# Changing a nanobody against a cupin barrel protein

The target is a Cupin 2 conserved barrel domain-containing protein from Bacteroidia.

Target sequence: MKGELNSKILVNRPDKQVVLTIIHKDTEIDSFQSDDSVTLFVVGGKLKLHTRKESIILKEGQLLKLHKKVNYSFTTWKETVFLLTIVNR

Starting nanobody, numbered sequentially along the chain: QVQLVESGGGVVQPGRSLRLSCAASGSTSNISVMGWYRQAPGKQRELVASIRVGDGSTNYADSVKGRFTISRDNSKNTMYLQMNSLKPEDTAVYYCYAIRTHYVTPTTSFGKRYWGQGTQVTVSS

The predicted pose of the binder on its target:
Amino acid sequence: MKGELNSKILVNRPDKQVVLTIIHKDTEIDSFQSDDSVTLFVVGGKLKLHTRKESIILKEGQLLKLHKKVNYSFTTWKETVFLLTIVNR
Amino acid sequence: QVQLVESGGGVVQPGRSLRLSCAASGSTSNISVMGWYRQAPGKQRELVASIRVGDGSTNYADSVKGRFTISRDNSKNTMYLQMNSLKPEDTAVYYCYAIRTHYVTPTTSFGKRYWGQGTQVTVSS
């Protein structure tokens, strides 16, 4: 039930960050939150993303725009790599 | 890496009390929530109590409200569950959990969940 999460900032500009994130298999992320606009793109693996009302499975090559200040939870079945594009306006 | 170790479980008669402890070790900075789940055989795991580190606010399942009290010792990264007026339906494996916040930027974060191994509580006459 435990996993590791690592992230690396690939682009760091005043108004934009692109962050590569690696989540190990069988990881529970209870909350993901941002005050900024975030787009999540799955580079490899897959993750299940939940809100209070719905869940979505994102597979390799799929992209989702996340709403500001909404709490999302994630679970993984295998090592999953994704990019977060974070725009601060 | 957060390791959680529970202690204090046991077998007690109805109406008695137990105090569970959960010690956190490893990378314990930025733990934002700690709490307890329990799971009885054949049932879904359910939240029992939680405490938010930042403001100390607590949440309890209706079935334990007024009987159980969660608390935390900041200096030791240890959380406690005082369980009073125990009933047979409180019989379960109790799991400590913690959520550690990982910031990717100052405005964007993940809350990663960690679990302990569990401690058995049995309430029987």

All structures and outcomes here come from computational prediction and may differ from real binding.

## T108E, F110Y, G111D

These changes lie in the nanobody's CDR3 loop. Thr108 hydrogen-bonds to target Ser34, Gly111 pairs backbones with target Asp30 and Ser31, and Phe110 nestles among target Leu5, Thr21, Ile29, Phe32, Phe74, Phe82 and Leu84. (Throughout, residues numbered 99 and above are the nanobody's, and lower ones the target's.)

The variant is predicted to bind far worse than the start, which remains the running best. No reliable pose emerges. Adding acids near Asp30 and Asp35 may contribute.

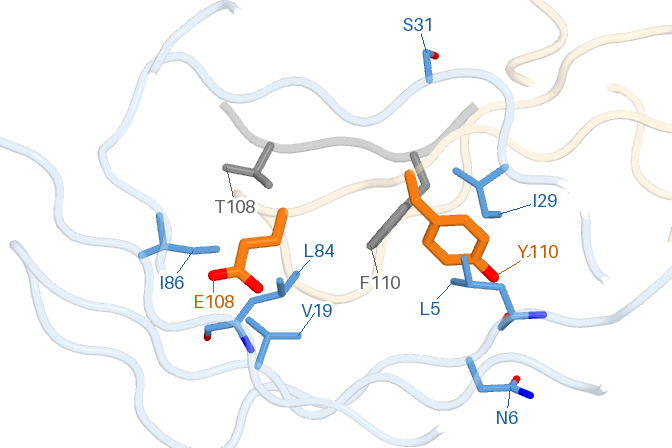
F110Y and T108E overlaid on the earlier pose near target Leu5, Ile29 and Ile86, with old side chains gray, new ones orange and target residues blue. In every panel, a dashed line is a polar contact in that particular model; the text follows the consensus of the predictions, so the two can differ.

## I99N, V104F, F110W

Ile99 rests against target Asp30, Val104 against Val19, and Phe110 in its hydrophobic pocket.

These changes weaken predicted binding and are dropped. Phe104 reaches more target surface, but Asn99 loses steady contact and Trp110 keeps only Leu5 and Ile29. Tryptophan may be too bulky for the pocket.

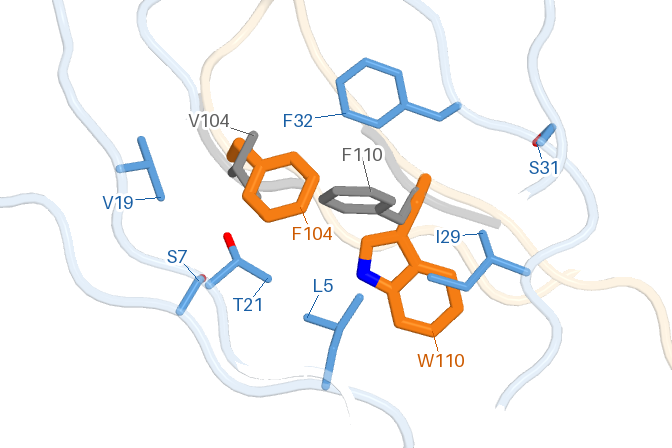
F110W and V104F near target Leu5, Val19 and Ile29.

## T108D, S109T, F110R

Thr108 contacts target Phe32, Ser34 and Ile86, Ser109 pairs backbones with Gln33, and Phe110 occupies the pocket.

Predicted binding falls sharply, and the start stays. The pose is uncertain, plausibly because burying arginine's charge among hydrophobic residues is costly.

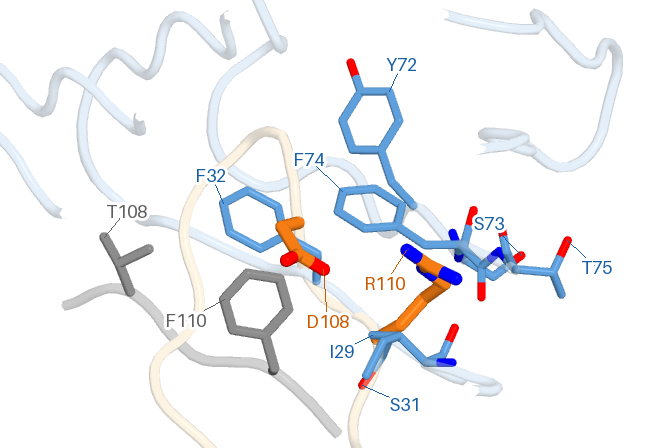
F110R and T108D overlaid on the earlier pose near target Ile29, Phe32 and Phe74.

## I99L, T105V, S109D

Ile99 touches target Asp30, Thr105 touches Gln17, and Ser109 bonds to Gln33's backbone.

This variant is expected to bind far worse and is discarded. It has no dependable pose despite retaining Phe110. Repulsion between Asp109 and target Asp35 is one possibility.

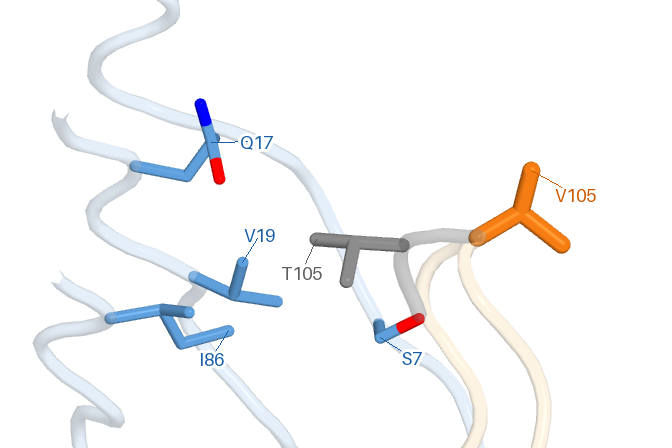
T105V overlaid on the earlier pose near target Gln17, Val19 and Ile86.

## T108S, F110A, Y114V

Thr108 bonds to target Ser34 and Phe110 fills the pocket, while Tyr114 has no consistent partner.

The changes greatly weaken predicted binding and are dropped. No convincing pose forms, probably because alanine leaves the pocket largely empty.

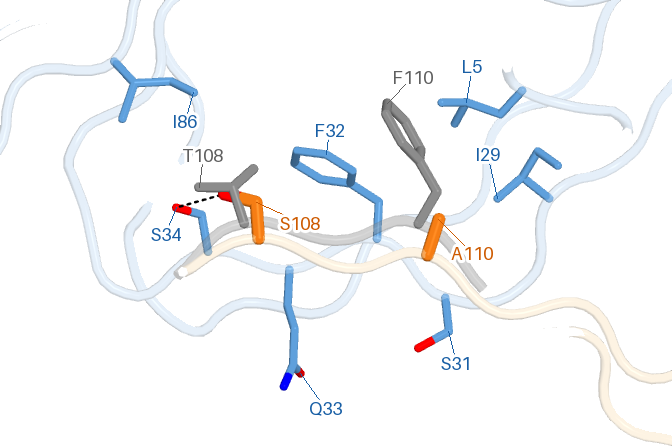
F110A and T108S near target Leu5, Phe32 and Ser34.

## V104L, G111Y, K112A

Val104 touches target Val19, and Gly111 makes backbone bonds. Lys112 lies against Thr27 and Ile29 and forms a salt bridge with Glu4.

Predicted binding holds about level, so the start stays. Leu104 and Ala112 only graze the target. Tyr111 keeps the backbone bonds and leans on Ser31 and Gln33, suggesting this position has room for a side chain.

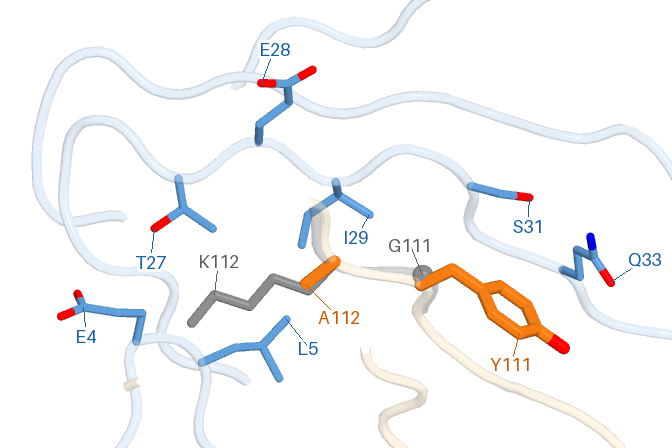
G111Y and K112A near target Glu4, Ser31 and Gln33.

## V104T, S109D, R113K

Val104 contacts target Val19, and Ser109 contacts Gln33. Arg113 pairs backbones with Glu28 and forms a salt bridge with Asp30.

The variant is predicted to bind far worse and is set aside, with no trustworthy pose. Both variants containing Asp109 lose their pose, which casts suspicion on that acid without isolating it.

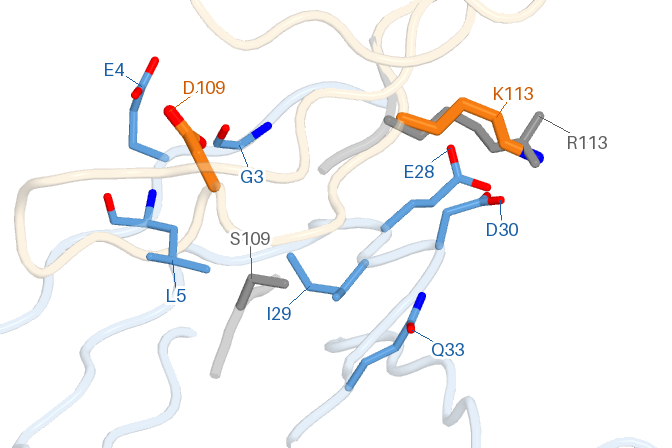
R113K and S109D overlaid on the earlier pose near target Glu28, Asp30 and Gln33.

## H102Y, T107S, K112I

His102 touches target Leu5 and hydrogen-bonds to Ser7. Thr107 bonds to Ser34, Asp35 and Asp36, and Lys112 bridges to Glu4.

Together these improve predicted binding, and the variant becomes the running best. Tyr102 adds contact with Asn6 and a bond to Ser7's backbone, while Ser107 keeps threonine's hydrogen bonds. Ile112 gives up the salt bridge, but Arg100 and Tyr114 now engage Glu4. The gain may come from this fuller grip on the target's N-terminal segment.

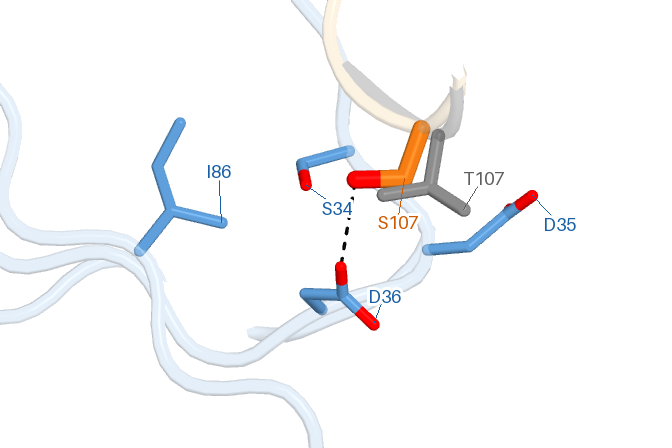
T107S beside target Ser34, Asp35 and Asp36.

## S107A, R113K, Y114K

Ser107's hydroxyl bonds to target Asp36, Arg113 bridges to Glu28 and Asp30, and Tyr114 bonds to Glu4.

Predicted binding barely moves, so the running best stands. Ala107 loses the Asp36 bond, Lys113 keeps only the Asp30 bridge alongside its backbone pairing, and Lys114 gains a bridge to Glu4. These effects may cancel.

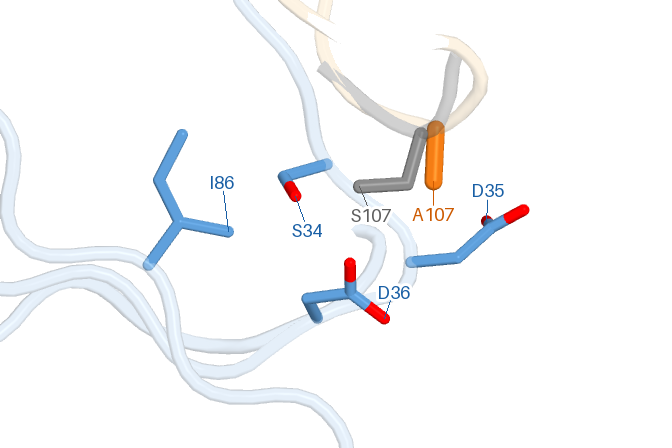
S107A beside target Ser34, Asp35 and Asp36.

## T108M, G111L, Y114N

Thr108 touches target Phe32, Ser34 and Ile86, Gly111 pairs with Asp30 and Ser31, and Tyr114 bonds to Glu4.

This variant is expected to bind about the same and is not kept. Met108 trades the Ser34 hydrogen bond for packing on Val38 and Leu84, while Leu111 and Asn114 preserve the existing bonds. Looser packing by Tyr102 may offset any gain.

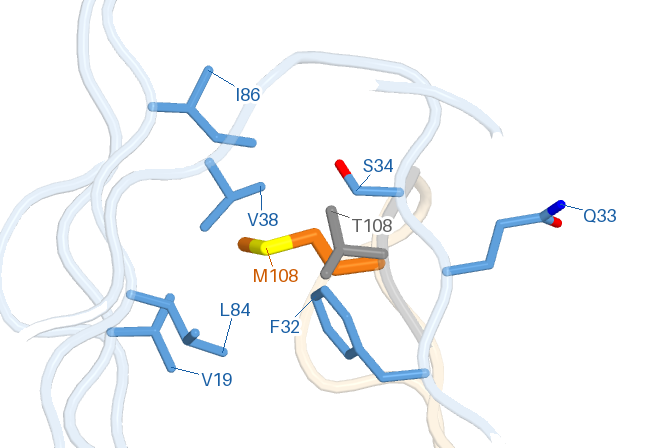
T108M near target Phe32, Val38 and Leu84.

## T108A, S109R, G111K

Thr108 hydrogen-bonds to target Ser34, while Ser109 and Gly111 bond only through their backbones.

The changes strengthen predicted binding, giving a new running best. Ala108 still touches Phe32 and Ser34, and Lys111 keeps the backbone pairing. Arg109 adds a hydrogen bond to Gln33 and a salt bridge with Asp35. Positive charge probably suits this acidic stretch, though no single change can be credited.

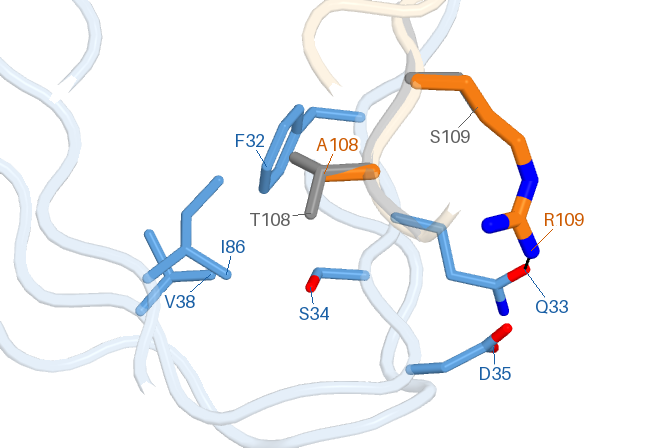
T108A and S109R near target Phe32, Gln33 and Asp35.

## Y102V, V104D, F110D

Tyr102 lies along target Leu5, Asn6 and Ser7, Val104 now touches Ser7, and Phe110 sits in the pocket.

Predicted binding drops steeply, and the running best stays. The pose is unresolved. Aspartate is likely a poor match for the greasy pocket, and valine cannot reproduce tyrosine's side-chain hydrogen bonding.

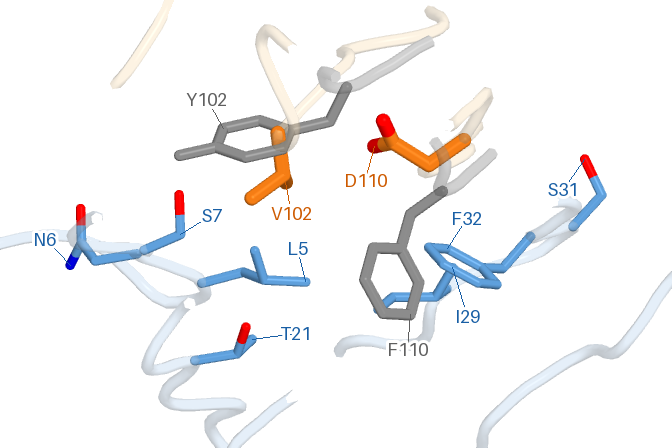
F110D and Y102V near target Leu5, Ser7 and Phe32.

## A108L, F110K, R113H

Ala108 touches target Phe32 and Ser34, Phe110 fills the pocket, and Arg113 bridges to Asp30.

The variant is predicted to bind far worse and is discarded. No credible pose appears, again consistent with the pocket rejecting charge.

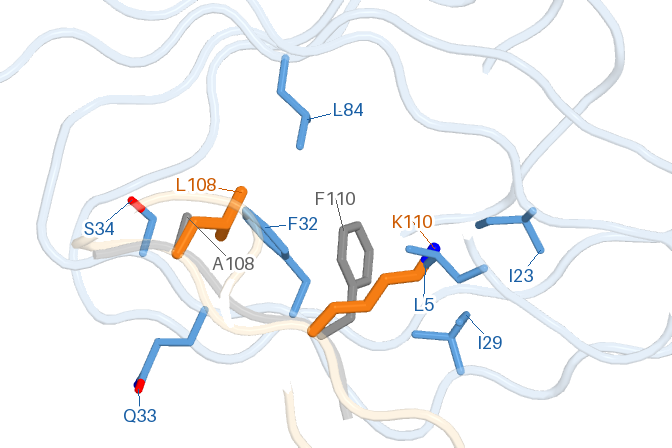
F110K and A108L overlaid on the earlier pose near target Leu5, Phe32 and Leu84.

## A108G, I112V, R113S

Ala108 rests on target Phe32 and Ser34, Ile112 brushes Leu5 and Thr27 through Asp30, and Arg113 bridges to Asp30.

These changes reduce predicted binding and are dropped. Val112 settles on Thr27, but Gly108 makes only glancing contact and Ser113 loses the salt bridge. Lost charge pairing and a floppier loop could both contribute.

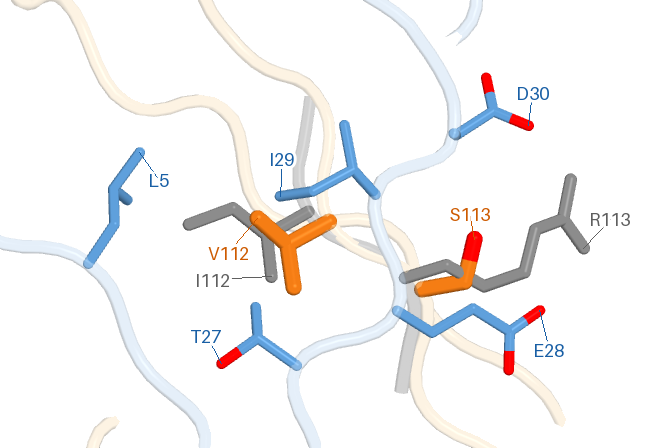
I112V and R113S near target Thr27, Glu28 and Asp30.

## R109S, F110I, Y114R

Arg109 engages target Gln33 and Asp35, Phe110 occupies the pocket, and Tyr114 bonds to Glu4.

Predicted binding declines, so the running best stands. Arg114 bridges to Glu4, but Ser109 keeps only its backbone bond, and Tyr102's bonds to Ser7 disappear. Ile110 reaches just Leu5 and Phe32, suggesting it underfills the pocket.

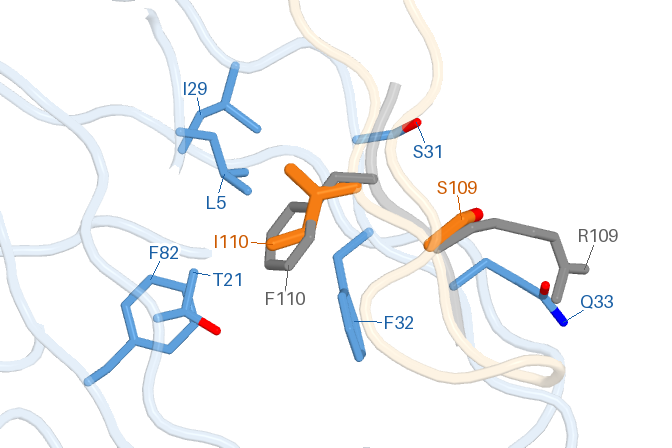
F110I and R109S near target Leu5, Phe32 and Gln33.

## A108Q, F110M, Y114S

Ala108 contacts target Phe32 and Ser34, Phe110 the pocket, and Tyr114 Glu4.

This variant is expected to bind worse and is not kept. Gln108 hydrogen-bonds to Ser34, and Ser114 still bonds to Glu4. Met110 reaches much of the pocket but misses Thr21 and Leu84, perhaps because a flexible chain fills it less well than a flat ring.

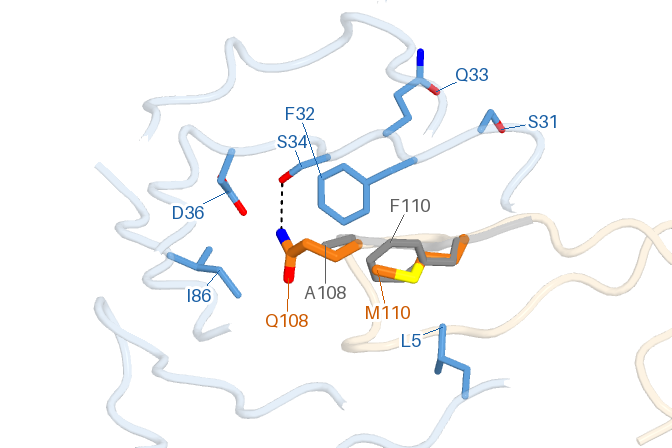
F110M and A108Q near target Leu5, Phe32 and Ser34.

## S107G, F110Y, R113W

Ser107 bonds to target Asp36, Phe110 sits in the pocket, and Arg113 engages Glu28 and Asp30.

The changes weaken predicted binding and are dropped. Gly107 loses the Asp36 bond, and Trp113 loses the salt bridge and Glu28 pairing. Tyr110 misses Thr21, Phe82 and Leu84, possibly because its hydroxyl resists burial. A pose survives, so F110Y alone probably does not explain the first variant's collapse.

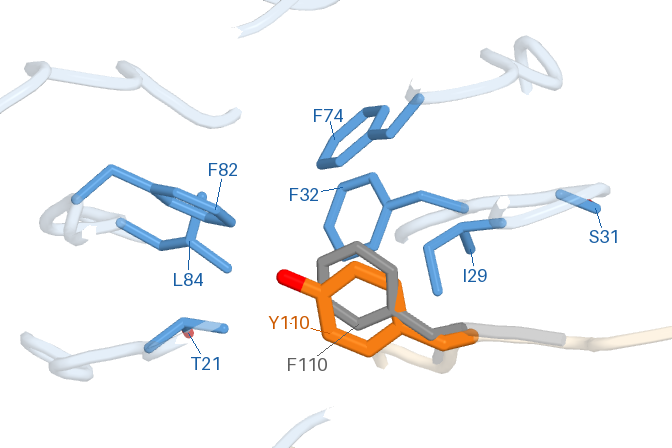
F110Y near target Thr21, Phe82 and Leu84.

## I99E, F110L, I112L

Ile99 touches target Asp30, Phe110 fills the pocket, and Ile112 skims the surface around Ile29.

Predicted binding goes down, and the running best stays. Leu112 packs against Glu4, Leu5 and Ile29, but Leu110 retains only Leu5, Phe32 and Phe74. Glu99 sits near Asp30, so repulsion likely compounds the poorer fit.

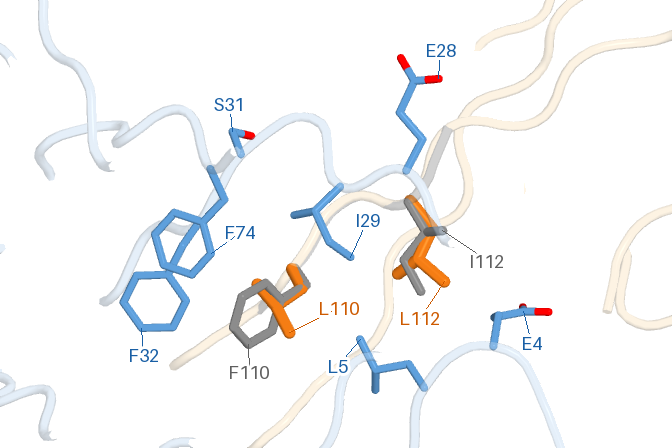
F110L and I112L near target Glu4, Leu5 and Phe32.

## T105P, A108E, F110D

Thr105 touches target Gln17 and Ile86, Ala108 touches Phe32 and Ser34, and Phe110 occupies the pocket.

The variant is predicted to bind far worse and is discarded. It finds no reliable pose, plausibly because both new acids face hydrophobic surface.

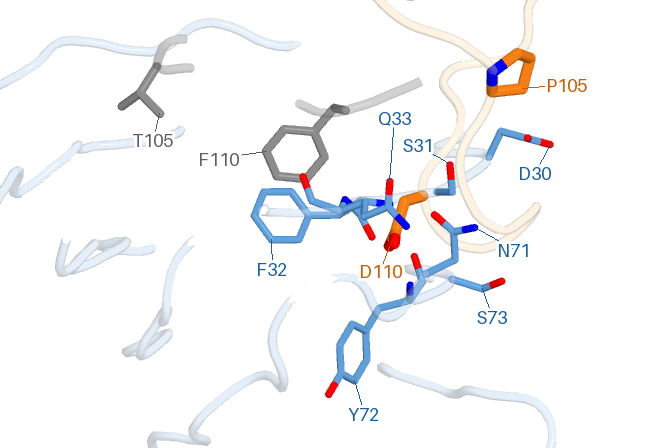
F110D and T105P overlaid on the earlier pose near target Asp30, Ser31 and Phe32.

## The resulting design

The overall best carries H102Y, T107S, T108A, S109R, G111K and K112I. It is predicted to bind far better than the start, with a confidently modelled interface.

Final sequence: QVQLVESGGGVVQPGRSLRLSCAASGSTSNISVMGWYRQAPGKQRELVASIRVGDGSTNYADSVKGRFTISRDNSKNTMYLQMNSLKPEDTAVYYCYAIRTYYVTPSARFKIRYWGQGTQVTVSS

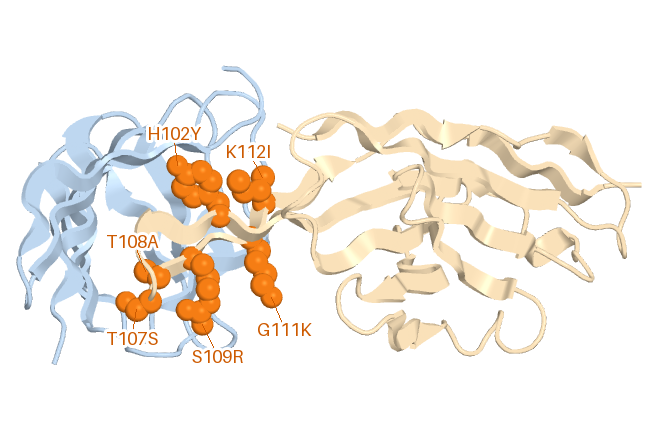
The whole final complex, with the target pale blue, the nanobody pale orange and side chains that differ from the start as orange spheres.

## What this target wants from a binder

Above all, the predictions favor phenylalanine at nanobody position 110, in the pocket lined by target Leu5, Thr21, Ile29, Phe32, Phe74, Phe82 and Leu84. Every variant replacing it fares worse, though always alongside other changes.

Around that anchor, they favor backbone pairing from positions 107, 109, 111 and 113 to the target's Glu28–Asp35 stretch. Arginine at 109 and a positive residue at 113 suit target Asp35 and Asp30, while Arg100 meets Glu4. Tyrosine at 102 fits along target Leu5 to Ser7. Positions 108, 111, 112 and 114 appear more forgiving and accept several side chains.

The predictions argue against charging, shrinking or enlarging the side chain at 110, and against adding acids to CDR3, which faces a target surface already rich in them.